User: The starting design is a nanobody against YvbK, a putative N-acetyltransferase from Gammaproteobacteria. How does it sit?

Target: MQFIEVKSSQIPLDLLLEADPSEASISSYLSESWCFSALDNERILAACIVKPEPQNLAEIFNVSVYPELQGRGIGSQLLKSVLSQLPSKGITRVELGTGTFGYQLTYYQRLGFRVDSIIKDHFLLNYPEPIYENGIQHKDMLRLYAQI

Starting design: QLQLQESGPGLVKPSETLSLTCTVSGGSVSSAGYIWGWIRQPPGKGLEWIGHINHLERTNYNPSLENRVTISVDTSKNQFSLKLSSVTAADTAVYYCARGNIFRAPDFGDRSYYRGQGTLVTVSS

Model: Every structure and binding outcome here comes from computation rather than experiment. Numbering is sequential along each chain, without an antibody scheme.

Two binder loops make most of the interface. In CDR2, Asn54, Leu56 and Arg58 hold target residues Leu124 to Pro128. In CDR3, Ile102 and Phe103 lie against target His122, and Arg104 forms a salt bridge with target Glu95. CDR1 adds Ala32, resting on target Ala24.

User: Suppose someone puts tyrosine in place of Leu56. Is that an upgrade for binding?

Model: No, a predicted downgrade. Both side chains lie against target Asn126, Tyr127 and Pro128, so the contacts don't explain the difference. Leucine stays.

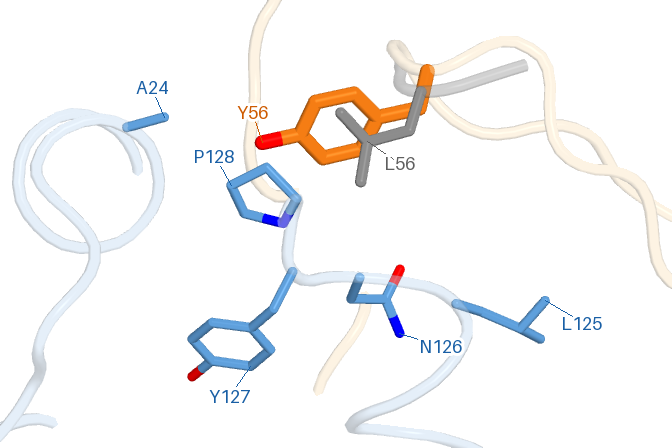
Tyrosine (orange) in place of Leu56 (gray), with target residues including Asn126, Tyr127 and Pro128 in blue. In every panel, a dashed line is a polar contact in that particular model; a bond that most other predictions lack is treated as absent in the text.

User: Say we engineer tyrosine in place of Asn101. Gain, loss, or no real change?

Model: A large computed loss. Asn101 has no consistent target contact, yet with tyrosine the binder cannot be placed reliably. The bulky ring may disturb the shape of CDR3.

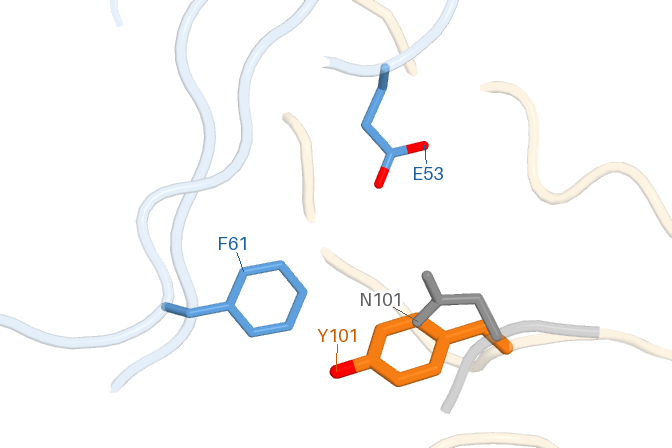
Tyrosine in place of Asn101, overlaid on the earlier pose, with target Glu53 and Phe61.

User: Is leucine in place of Asn60 predicted to improve on the starting design?

Model: Yes, a predicted improvement, and this becomes the working design. Asn60 only grazes target Leu125, and leucine makes no lasting contact. Elsewhere, binder Asn101, Phe103 and Pro106 gain contacts with target Phe61, Tyr29 and Ile119, respectively, suggesting an indirect benefit through how CDR3 settles.

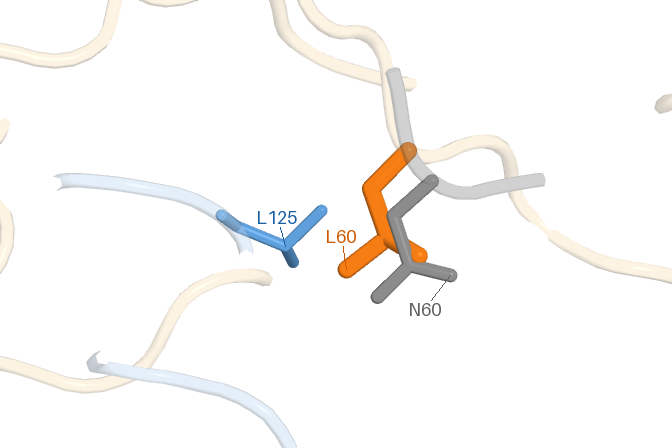
Leucine in place of Asn60, with target Leu125.

User: Is glutamine in place of Asn101 likely to strengthen binding?

Model: No, it is expected to weaken it. Asn101 now touches target Phe61, whereas glutamine meets target Ile131 and Glu133 with the binder sitting differently. Glutamine is just one methylene longer, so this position seems sensitive to length.

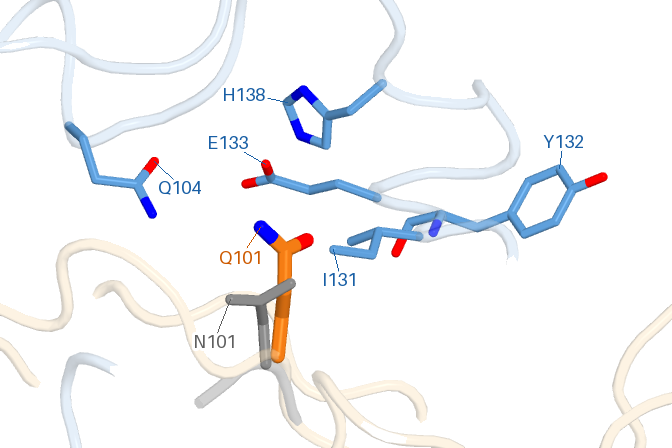
Glutamine in place of Asn101, with the earlier binder overlaid on the new pose near target Ile131 and Glu133.

User: Explain what serine in place of Tyr34 does to binding.

Model: It impairs predicted binding. In CDR1, Tyr34 leans on target Ser28 and hydrogen-bonds to its backbone. Serine keeps neither contact, and the binder shifts. It has a hydroxyl too, but probably lacks the reach.

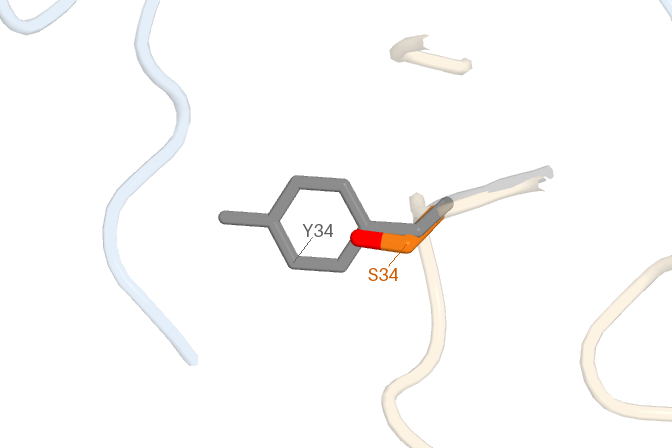
Serine in place of Tyr34, with the earlier binder overlaid on the new pose and no target residue close enough to draw.

User: Would proline in place of Tyr34 or valine in place of Asn54 be preferred over the working design? Take the valine alone first.

Model: No, the working design is predicted to bind far better than the valine design. Asn54 hydrogen-bonds to target Asn126 and the backbone of target Leu125. Valine's side chain can form neither bond, which may be why no dependable binding arrangement emerges.

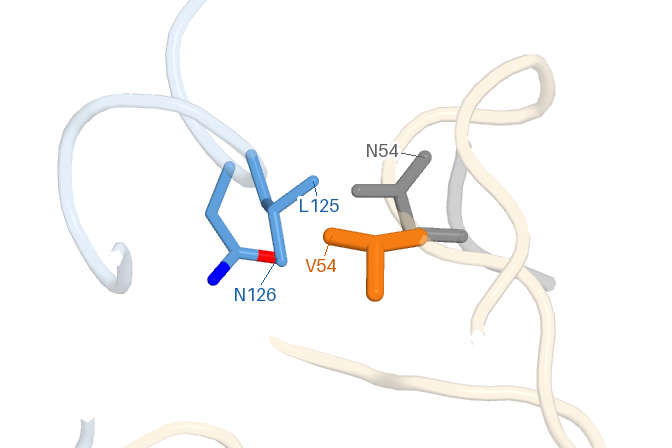
Valine in place of Asn54, overlaid on the earlier pose, with target Leu125 and Asn126.

User: Suppose alanine goes in place of Ile102. Is that an upgrade?

Model: No, a modelled downgrade. Alanine keeps the backbone hydrogen bond to target His122 but loses isoleucine's packing against that residue and target Asn126. Other CDR3 contacts, with target Phe61, Tyr29 and Glu53, also disappear, suggesting a less settled loop.

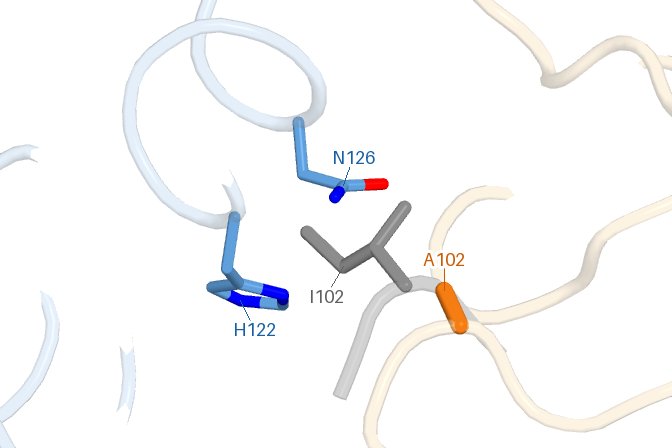
Alanine in place of Ile102, with target His122 and Asn126.

User: Now say we put proline in place of Tyr34. Gain, loss, or no real change?

Model: A large predicted loss, with no trustworthy placement on the target. Proline lacks the aromatic ring and hydroxyl that tyrosine offers target Ser28, and its constrained backbone may also distort CDR1, which could explain why it fares worse than serine.

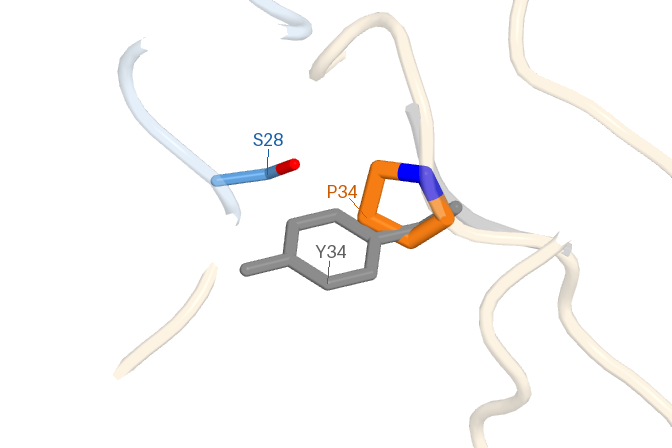
Proline in place of Tyr34, overlaid on the earlier pose, with target Ser28.

User: Do histidine in place of Ala32 and leucine in place of Asn101 together improve on the working design?

Model: No, they are predicted to be roughly equal to it, and neither is kept. His32 retains target Ala24 and adds Ser25, while Leu101 leaves target Phe61 and only brushes Glu53. Binder His55 gains packing against target Asn126. Binder Phe103 picks up target Glu59 but loses Tyr29, His122 and the bond to Arg143. These gains and losses may cancel.

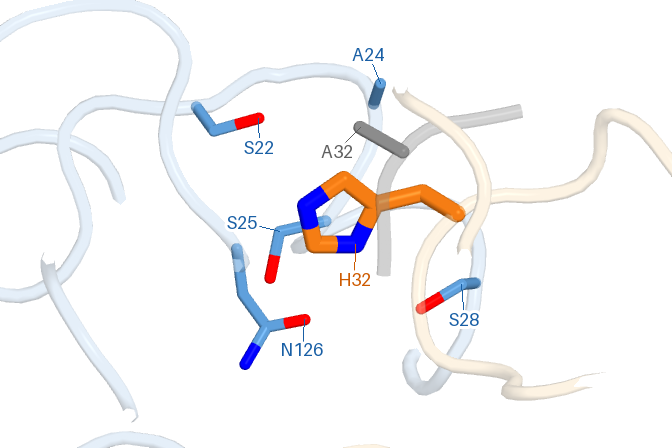
Histidine in place of Ala32, with target Ala24 and Ser25.

User: Is serine in place of Ala32, with alanine in place of Ile102, likely to strengthen binding?

Model: No, it is expected to weaken it greatly. The original residues rest on target Ala24, His122 and Asn126, while the variant has no convincing fit. Ala102 alone costs less, so serine appears to add harm, perhaps by bringing a hydroxyl to a nonpolar contact.

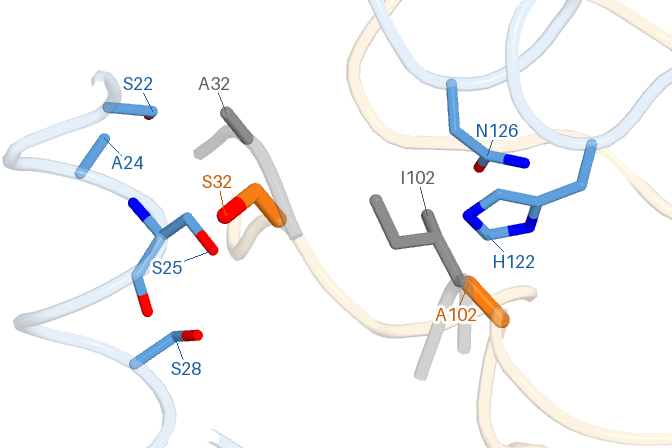
Serine in place of Ala32 and alanine in place of Ile102, with target Ala24, His122 and Asn126.

User: Explain what phenylalanine in place of Arg58, with isoleucine in place of Arg104, does to binding.

Model: It severely impairs modelled binding, leaving the binder's position uncertain. Arg58 hydrogen-bonds to the target backbone at Leu124, Leu125 and Tyr127, and Arg104 pairs with target Glu59 and Glu95. Hydrophobic side chains can do neither job, though the blame cannot be divided between the mutations.

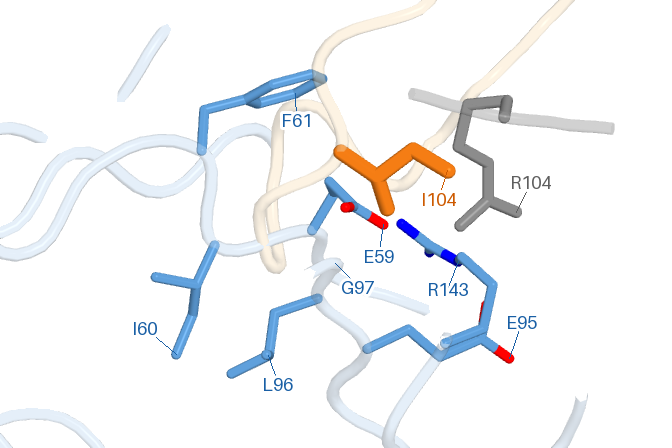
Isoleucine in place of Arg104, overlaid on the earlier pose, with target Glu59, Glu95 and Arg143.

User: Would arginines in place of both Phe103 and Pro106 be preferred over the working design?

Model: Yes, this design is predicted to bind better, and both mutations carry forward. Arg103 keeps phenylalanine's packing against target Phe61 and Met141, though not Tyr29 or His122. It gains a salt bridge to target Glu59 and a hydrogen bond to the Ile60 backbone, but loses the bond to target Arg143, whose like charge sits nearby. Arg106 touches target Ile119, as proline does. Binder Asn101 and Ser112 lose their contacts with target Phe61 and Glu53. The new charge pair plausibly helps, but neither mutation is isolated here.

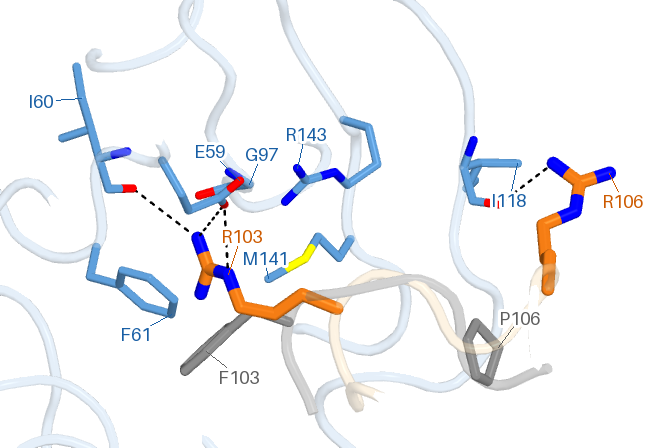
Arginines in place of Phe103 and Pro106, with target Glu59, Ile60, Phe61, Met141 and Arg143.

User: Suppose someone puts alanine in place of Arg58. Is that an upgrade?

Model: No, a computed downgrade. Alanine still touches target Leu125, but the hydrogen bonds to the target backbone vanish. A new contact between binder Arg106 and target Ser117 apparently cannot compensate.

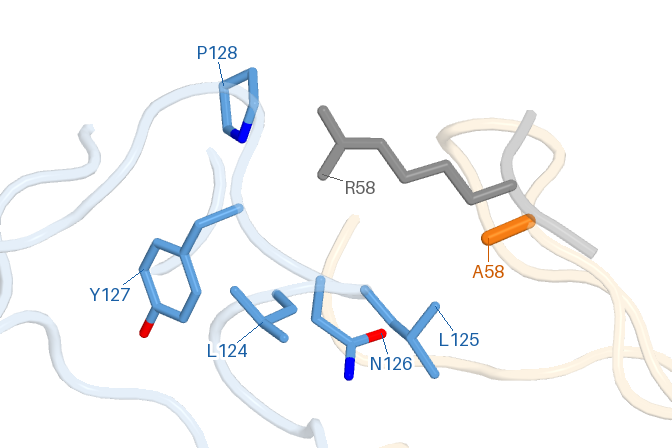
Alanine in place of Arg58, with target Leu124, Leu125 and Tyr127.

User: Say we engineer tyrosine in place of Arg103. Gain, loss, or no real change?

Model: A predicted loss. Tyrosine lies against target Phe61, His122 and Met141, and its backbone bonds to target Arg143, but the links to target Glu59 and Ile60 disappear. Arginine probably suits this spot because its long chain packs while its charged tip reaches polar partners.

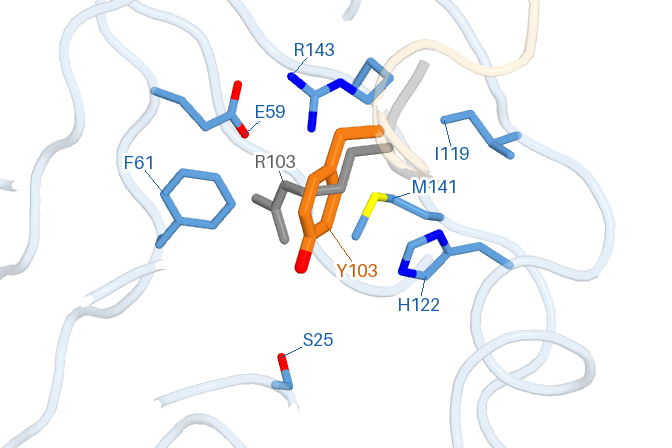
Tyrosine in place of Arg103, with target Glu59, Phe61, His122 and Met141.

User: Is tyrosine in place of His55 an improvement on the working design?

Model: Yes, a modelled improvement, and it is kept. Histidine only skims target Asn126, whereas tyrosine rests against target Ala24. The larger ring seems to give CDR2 a foothold on that helix.

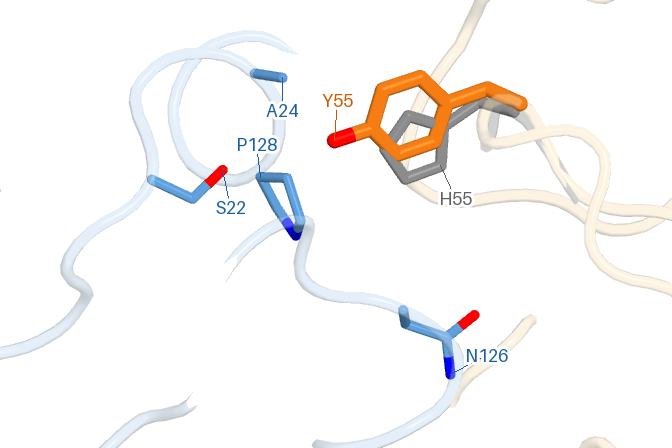
Tyrosine in place of His55, with target Ala24 and Asn126.

User: Are prolines in place of both Ile102 and Arg106 likely to strengthen binding?

Model: Yes, stronger binding is predicted, and both join the working design. Pro102 gives up isoleucine's packing against target His122 and Asn126 but makes a backbone hydrogen bond to His122. Arg106 by now has no stable contact, and restoring proline recovers target Ile119. Prolines may stiffen CDR3 in a useful shape, which alanine at 102 would not, but neither mutation can take the credit alone.

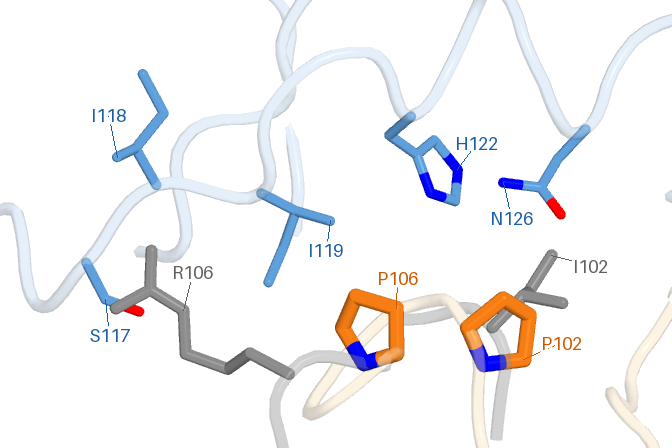
Prolines in place of Ile102 and Arg106, with target Ile119, His122 and Asn126.

User: Explain what tyrosine in place of Arg104 does to binding.

Model: It impairs computed binding. Tyrosine lies against target Arg143 without the charge repulsion, but forfeits the salt bridges to target Glu59 and Glu95. Binder Arg103 also loses the backbone bond it now has to target Arg143. Binder Arg111 pairs with target Glu95 instead, apparently an incomplete substitute.

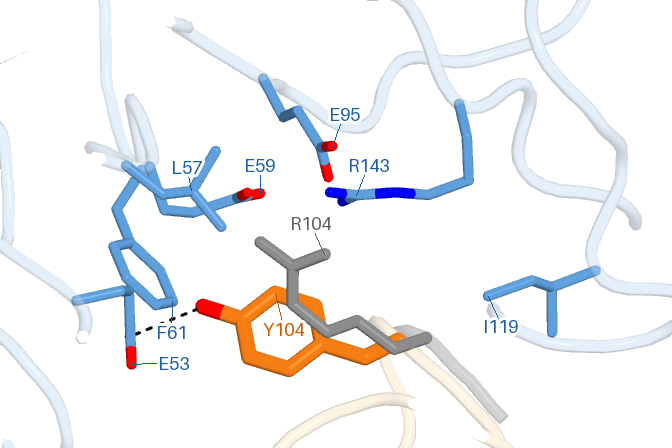
Tyrosine in place of Arg104, with target Glu59, Glu95 and Arg143.

User: Which design ranks highest, and what does this target want from a binder?

Model: The highest-ranked design is: QLQLQESGPGLVKPSETLSLTCTVSGGSVSSAGYIWGWIRQPPGKGLEWIGHINYLERTLYNPSLENRVTISVDTSKNQFSLKLSSVTAADTAVYYCARGNPRRAPDFGDRSYYRGQGTLVTVSS

It carries tyrosine in place of His55, leucine in place of Asn60, proline in place of Ile102 and arginine in place of Phe103. Its predicted binding is far better than the starting design's, and its interface is modelled with confidence.

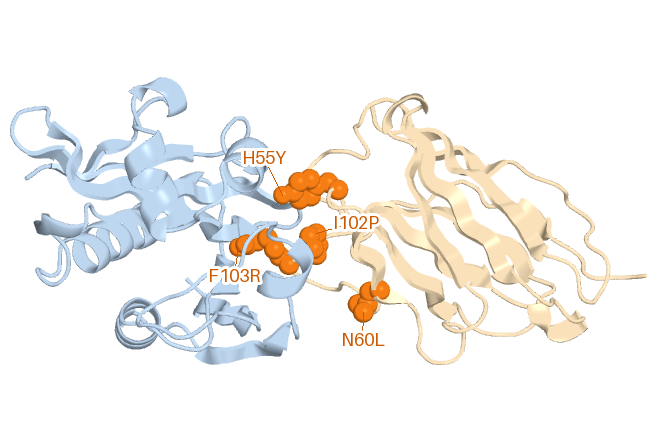
The whole final complex, with the target pale blue, the binder pale orange and side chains that differ from the start as orange spheres.

In CDR3, the predictions favor arginines at 103 and 104 facing the target's acidic Glu59 and Glu95, despite nearby target Arg143. They also favor the flanking prolines at 102 and 106, taken as a pair.

In CDR2, they favor hydrogen-bonding Asn54 and Arg58 along target Leu124 to Tyr127, with leucine at 56 and tyrosine at 55 for packing. Binder Leu60 seems to help indirectly. In CDR1, they favor tyrosine at 34 reaching target Ser28, and alanine suffices at 32.

They count against larger polar or aromatic residues at binder position 101, tyrosine at 56, alanine at 102, serine or proline at 34, and trading the hydrogen bonds or salt bridges of 54, 58, 103 and 104 for packing alone.